The target is a cupin domain-containing protein from Sphingomonas.

Target sequence: MGVRRVVSGQDASGKSIIVSDEVIDPVGLTVPIWREDETASFPRDGSLPPVSRFFPGPGGSRFIIMTFPAAGQDIPHSKPGEIDAKVGTGIGDVMEPGSDGFHTTDTIDYEVVLSGEISIELDNGIVKHLKAGDCFIQNGTRHRWFNLGDVPAVVAVVLVGGHPRT

Starting minibinder sequence: LDEEGERRVERLLRIFIARFGDKPDFYEAAERIFRAILEREERSPDPAEREYGRELFRELMKKVEVVDRERRR

Computed backbone of the complex, before any changes:
Amino acid sequence: MGVRRVVSGQDASGKSIIVSDEVIDPVGLTVPIWREDETASFPRDGSLPPVSRFFPGPGGSRFIIMTFPAAGQDIPHSKPGEIDAKVGTGIGDVMEPGSDGFHTTDTIDYEVVLSGEISIELDNGIVKHLKAGDCFIQNGTRHRWFNLGDVPAVVAVVLVGGHPRT
Amino acid sequence: LDEEGERRVERLLRIFIARFGDKPDFYEAAERIFRAILEREERSPDPAEREYGRELFRELMKKVEVVDRERRR
């Protein structure tokens, strides 16, 4: 299911305008909404920055809508290279091999469940379960997601890049 | 639990086993995960939903115990 994205910007005189109003199609389980690789400067013409790394570096950000399928749900496919071209590179690089989805990034992740329900597991077996309307903040914490529900979980995610930990 | 609740227990258990059935700490993993679901249900403002969550947890853990015992052969 596509997501309507409305983007504002400034014209040459500094007045606010609508730059675009589009439906953004999913790529696999992800709808890439917006991205920044640097701390923003103003004014802005509202053009979409180019695709780069999925996880932002310091000062960067990503805004995405993610779907976590229910067990037995058909998983949407993407074409070869489409994730790298339209969403971002390096998603797999952060995954711990053989861990069934545990990963750690140097980001603060602002997450809100839009529909369905989802569980997050941290270290030492700590688990929190979330329903629509609930928020979670990942302070660069090791975690994995799992959906034991019978409907997809849809989560809005903003990743904000921090400095690499030492 | 009503018929809907029993179906949910069976579904949750089936999905849990499919994903986590090979964990060496199967019972403990189930307890942590299903308790996290209970914790969320306990935040409901509706007392009926809170009671439903407690019944769901009890039924899930009864079935988990049986499955865990059979797995330890």
């Amino acid at each position: 299911m596509g997501v309507r994205r409305v983007v504002s910007g400034q014209d040459a005189s500094g007045k606010s305008i609508i730059v675009s109003d589009e439906v953004i199609d999913p790529v696999g389980l992800t709808v890439p909404i917006w991205r920044e690789d640097e701390t923003a400067s103003f004014p802005r013409d509202g053009s979409l920055p180019p695709v780069s790394r999925f996880f932002p570096g310091p000062g960067g950000s990503r805004f995405i809508i993610m779907t976590f399928p229910a067990a037995g749900q058909d998983i949407p496919h993407s074409k070869p290279g489409e994730i790298d071209a339209k969403v971002g590179t390096g998603i797999g690089d952060v995954m711990e091999p053989g861990s069934d989805g545990f990963h750690t990034t140097d980001t603060i992740d602002y997450e809100v469940v839009l529909s369905g329900e989802i569980s997050i597991e941290l270290d030492n077996g700590i688990v929190k379960h979330l329903k629509a309307g609930d928020c979670f903040i990942q302070n660069g914490t090791r975690h994995r997601w799992f959906n034991l529900g019978d409907v997809p979980a849809v989560v809005a995610v903003v990743l904000v890049g921090g400095h690499p930990r030492t | 639990l009503d018929e809907e609740g029993e179906r949910r227990v069976e579904r949750l258990l089936r999905i849990f086993i499919a994903r986590f059935g090979d964990k060496p700490d199967f019972y403990e993993a189930a307890e942590r995960i299903f308790r996290a679901i209970l914790e969320r249900e306990e935040r409901s403002p509706d007392p009926a939903e809170r009671e439903y969550g407690r019944e769901l947890f009890r039924e899930l853990m009864k079935k988990v115990e049986v499955v865990d015992r059979e797995r330890r052969r």

None of these binders has been made or assayed, so every structure and every effect on binding is a prediction.

What does F20L do, in the loop-adjacent stretch of the binder's first helix? Predicted affinity decreases sharply. Phe20 rests against the target's Phe146, whereas leucine only grazes the target's Arg144, and binder Arg19 loses a hydrogen bond to the backbone of target Asp100. Leucine is probably too small to replace the ring. The starting design remains the parent sequence, the best so far, on which each candidate is built.

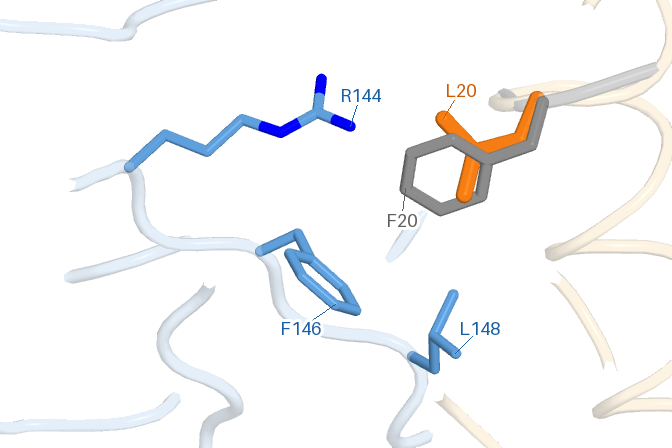
F20L near the target's Arg144, Phe146 and Leu148, with the old side chain in gray, the new one in orange and target residues in blue. Each close-up shows one of several predicted models, with close polar atoms joined by dashes; a bond that most other predictions lack is treated as absent in the text.

How does E39A fare in the second helix? It brings a large decrease in predicted affinity. Glu39 forms a salt bridge with the target's Lys128, while alanine makes no lasting contact. Other interactions go too, including the bridge from binder Arg8 to target Glu117, so Glu39 may help seat the whole binder.

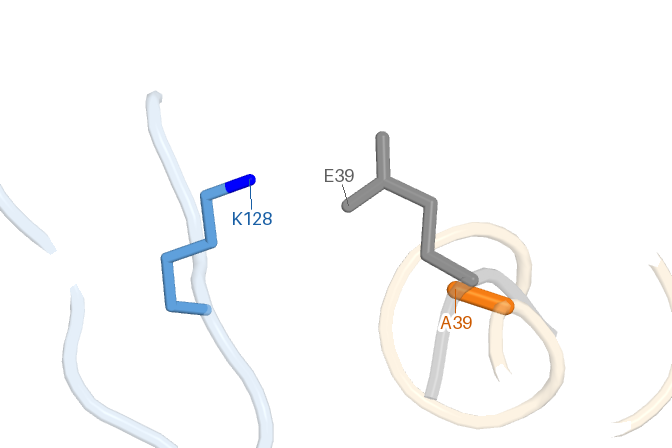
E39A beside the target's Lys128.

What follows from R11H, in the first helix? Predicted affinity increases. Arg11 lies against the target's Asp150 and pairs with its charge. Histidine gives up that salt bridge but touches Gly149 and Asp150 and hydrogen-bonds to the backbone of Leu148 and Gly149. A compact polar ring seems to suit this target loop better than a long, flexible cation. R11H joins the parent sequence.

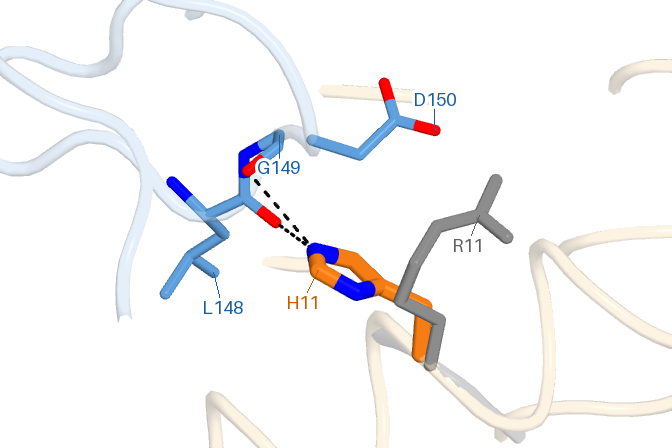
R11H with the target's Leu148, Gly149 and Asp150.

Where does R32Y, in the second helix, lead? Predicted affinity decreases steeply. Arg32 sits against the target's Gly125 and hydrogen-bonds to its backbone, but the tyrosine candidate cannot be placed reliably on the target. A stiff ring may be unable to reach the backbone as arginine does, though the uncertain structure leaves this open.

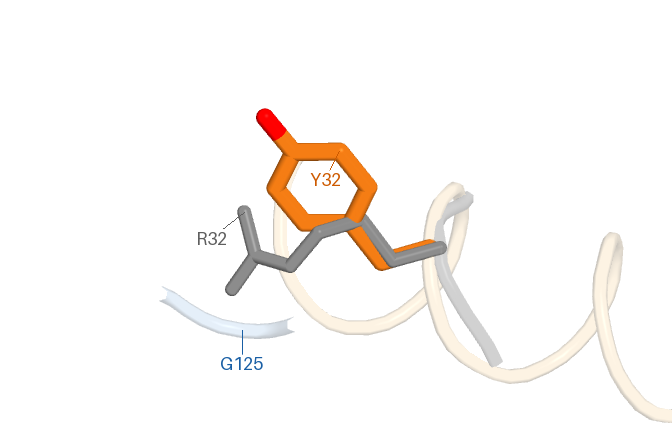
R32Y next to the target's Gly125.

What is the effect of R8F, early in the first helix? The decrease in predicted affinity is large. Arg8 makes a salt bridge with the target's Glu117, which uncharged phenylalanine cannot do. The modelled binding position becomes uncertain, suggesting that this pair helps anchor the helix.

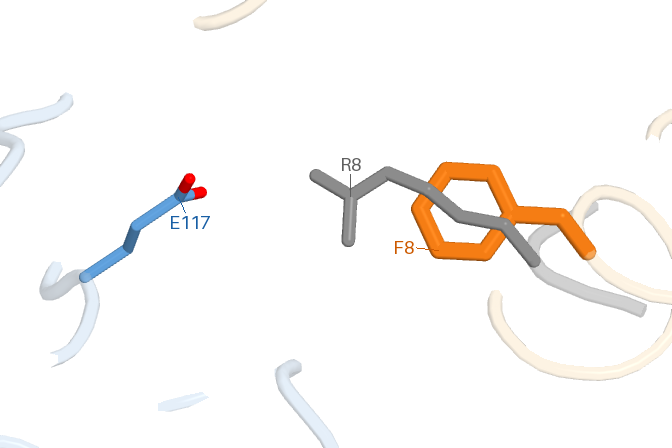
R8F and the target's Glu117.

And E41Y, in the second helix? Here predicted affinity decreases. Glu41 pairs with the charge of the target's Lys131. Tyrosine leans on that lysine and hydrogen-bonds to target Glu117, and binder His11 gains a bond to the backbone of target Asp150. These gains apparently do not repay the lost salt bridge and the accompanying loss of contact between binder Phe20 and target Phe146.

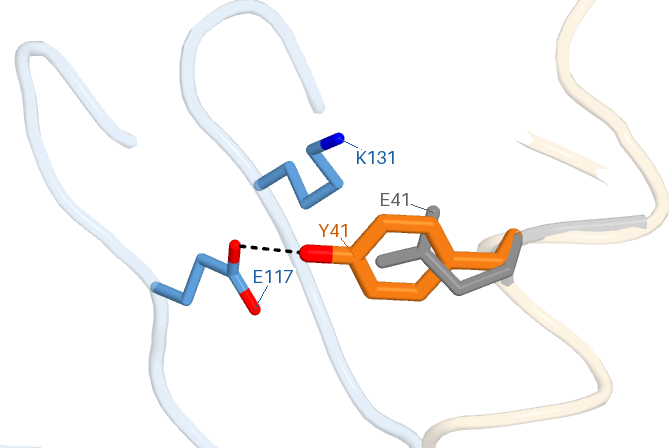
E41Y with the target's Glu117 and Lys131.

What happens with R40K, which exchanges one positive side chain for another in the second helix? Predicted affinity decreases by a wide margin. Arg40 lies across the target's His129, Lys131 and Asp134, forming a salt bridge with the aspartate. Lysine keeps the bridge and the Lys131 contact but covers less surface, and binder Arg8, His11 and Leu12 each lose an interaction. Arginine's broad, flat tip seems to matter beyond its charge.

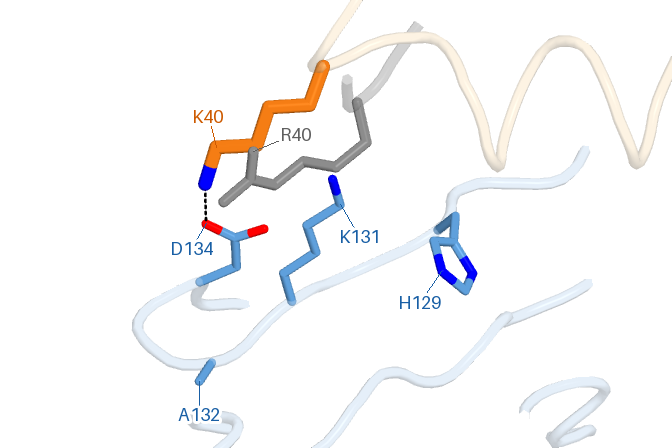
R40K among the target's His129, Lys131, Ala132 and Asp134.

How does the first helix respond to L12F? The result is a decrease in predicted affinity. Leu12 touches the target's Leu148, and phenylalanine keeps this contact while also reaching Gly149. The contacts do not explain the setback, although the bulkier ring may fit less comfortably.

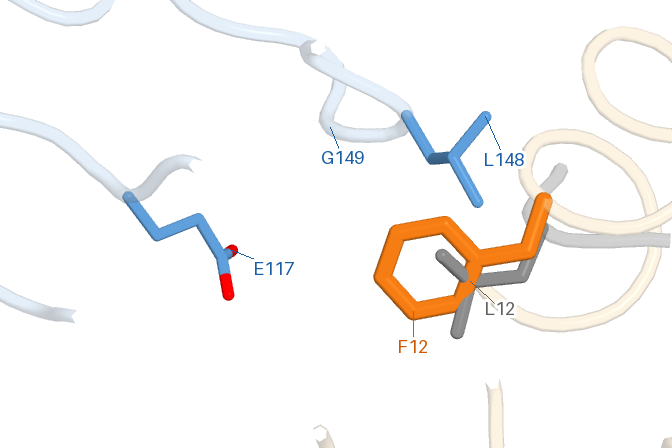
L12F near the target's Glu117, Leu148 and Gly149.

What about R8Q, a polar substitution in the first helix? Predicted affinity decreases greatly. Glutamine can form hydrogen bonds but cannot reproduce the salt bridge from Arg8 to the target's Glu117, and again no dependable binding arrangement emerges. Taken with R8F, this points to a need for arginine's charge, and perhaps its reach.

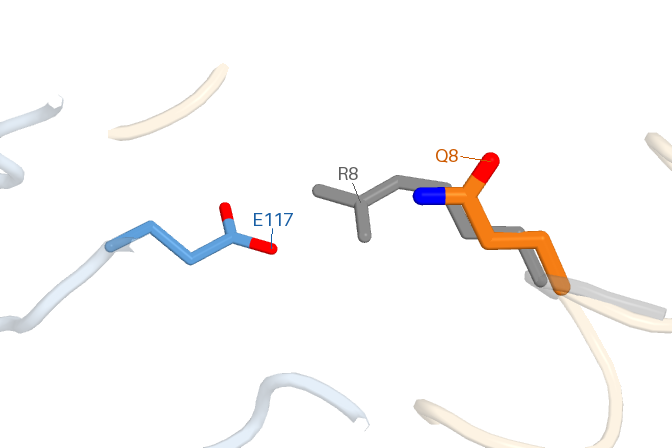
R8Q beside the target's Glu117, with the candidate laid onto the earlier design's pose.

What comes of E39L, which puts a hydrophobic side chain in the second helix? A large decrease in predicted affinity follows. Leucine, like alanine, finds no steady partner in place of the target's Lys128, and the bridge from binder Arg8 to target Glu117 disappears once more. Since both small and larger neutral residues do poorly, the negative charge is probably what counts.

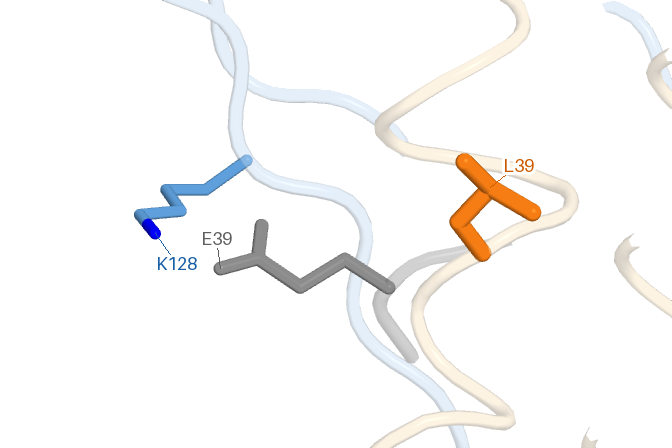
E39L facing the target's Lys128.

How does A36E play out, one helical turn away? Predicted affinity decreases substantially. Ala36 nestles against the target's Val127 and Lys128. Glutamate retains both contacts, touches His129, hydrogen-bonds to its backbone and forms a salt bridge with Lys128. However, binder Glu39 loses its own bridge to that lysine. The two acids may compete for one partner, and the longer side chain may crowd a close approach.

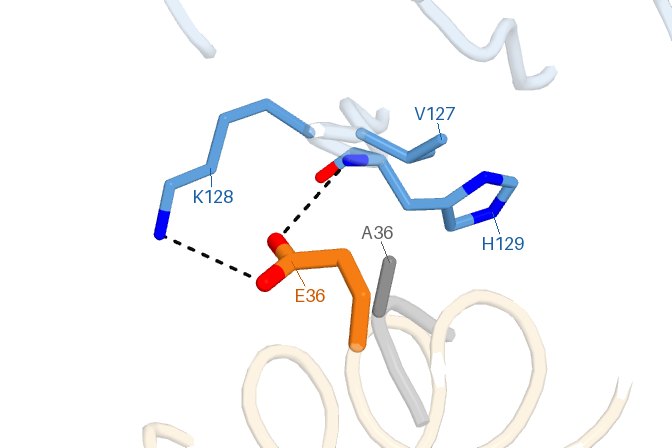
A36E with the target's Val127, Lys128 and His129.

What does R40S change in the second helix? It produces a steep decrease in predicted affinity. Of the target residues that Arg40 touches, serine keeps only His129, giving up Lys131 and the salt bridge with Asp134. Together with R40K, this suggests that the site favors both the charge and the shape of arginine.

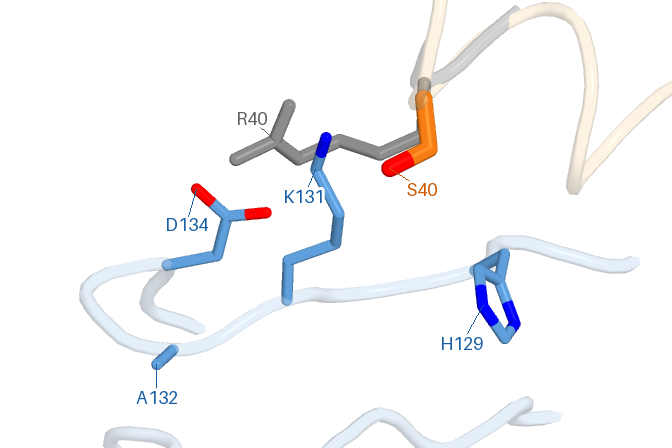
R40S among the target's His129, Lys131, Ala132 and Asp134.

How does R19K fare in the first helix? Predicted affinity is essentially unchanged. Like arginine, lysine forms a salt bridge with the target's Asp100, lies against Phe146 and sits near the like charge of Arg144. Either long cation appears to serve here, and the parent sequence keeps Arg19.

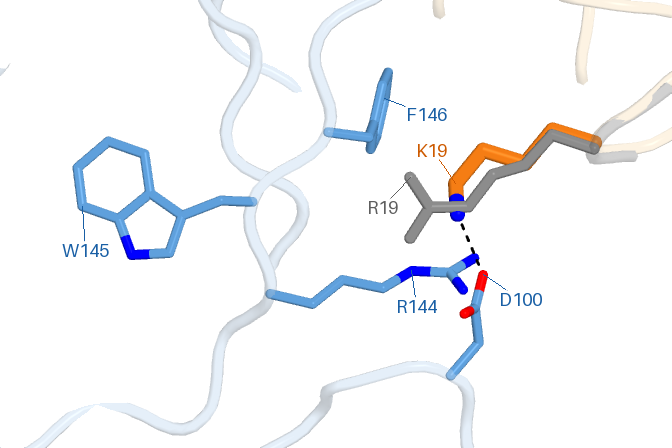
R19K near the target's Asp100, Arg144, Trp145 and Phe146.

What is the consequence of F34M, in the second helix? There is a large decrease in predicted affinity. Phe34 only brushes the target's Leu148, and methionine has no persistent target contact, so direct interactions explain little. Nearby packing shifts, however: binder Phe16 and Ile33 gain contact with target Leu148, while binder Ile15 loses it. The ring may be holding the two helices in register.

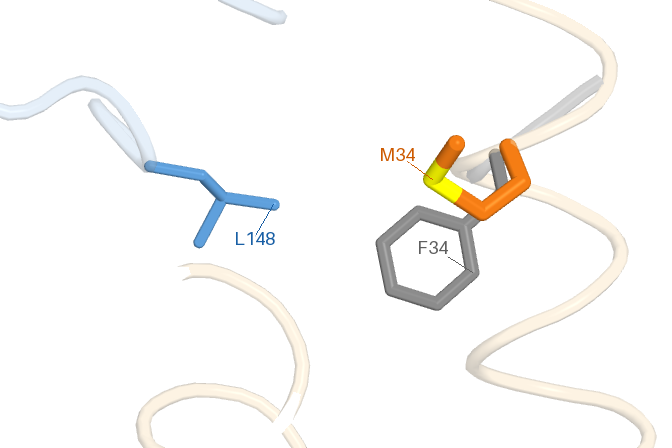
F34M and the target's Leu148.

Where does R19Q leave the first helix? Predicted affinity decreases. Glutamine lacks the salt bridge from Arg19 to the target's Asp100 and only skims Phe146, Asn147 and Leu148. Because lysine is tolerated, a long, positive side chain seems worth having despite the target's nearby Arg144.

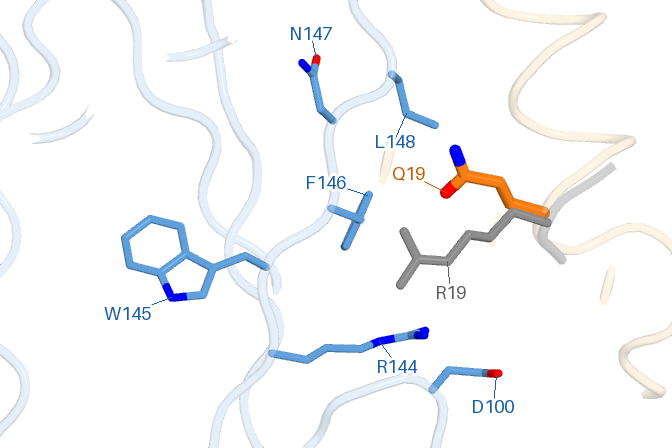
R19Q with the target's Asp100, Arg144, Trp145, Phe146, Asn147 and Leu148.

What does I37M do in the second helix? Predicted affinity increases. Ile37 touches the target's His129, and methionine keeps that contact while extending to Leu148. Binder Phe20 also gains contact with that leucine, although binder Arg40 lets go of target His129. The longer, unbranched side chain plausibly completes the hydrophobic packing around Leu148. I37M is carried forward.

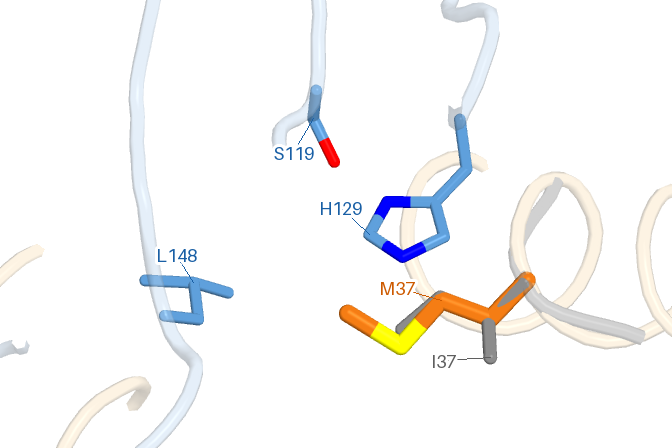
I37M near the target's Ser119, His129 and Leu148.

The best design overall is R11H/I37M, with higher predicted affinity than the starting binder and a confidently modelled interface.

Final sequence: LDEEGERRVEHLLRIFIARFGDKPDFYEAAERIFRAMLEREERSPDPAEREYGRELFRELMKKVEVVDRERRR

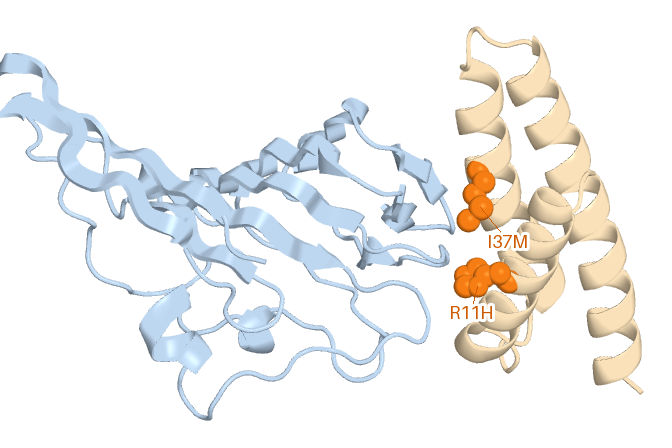
The final complex, with the target in pale blue, the binder in pale orange and the substituted side chains, His11 and Met37, as orange spheres.

The predictions favor a hydrophobic center around the target's Leu148, met by binder Leu12, Ile15, Phe20 and Met37, with binder Ile33 against target Val127 and Phe146. They prefer an aromatic ring at binder position 20, a flexible hydrophobic chain at 37 and a small residue at 36. Binder Phe34 is worth keeping although it hardly meets the target.

Around this center, they favor matched charges: binder Arg8 with target Glu117, binder Glu39 with target Lys128, binder Arg40 with target Asp134, binder Glu41 with target Lys131, and arginine or lysine at binder position 19 with target Asp100. The target's exposed backbone is well served by binder His11 at Leu148 and Gly149, and by binder Arg32 at Gly125.

The predictions argue against neutralizing those charge pairs, exchanging binder Arg40 for lysine, placing a second acid at binder position 36, or putting aromatic bulk at binder positions 12 and 32. Extra contacts alone are a poor guide, since the favored substitutions add theirs while leaving those charge pairs in place.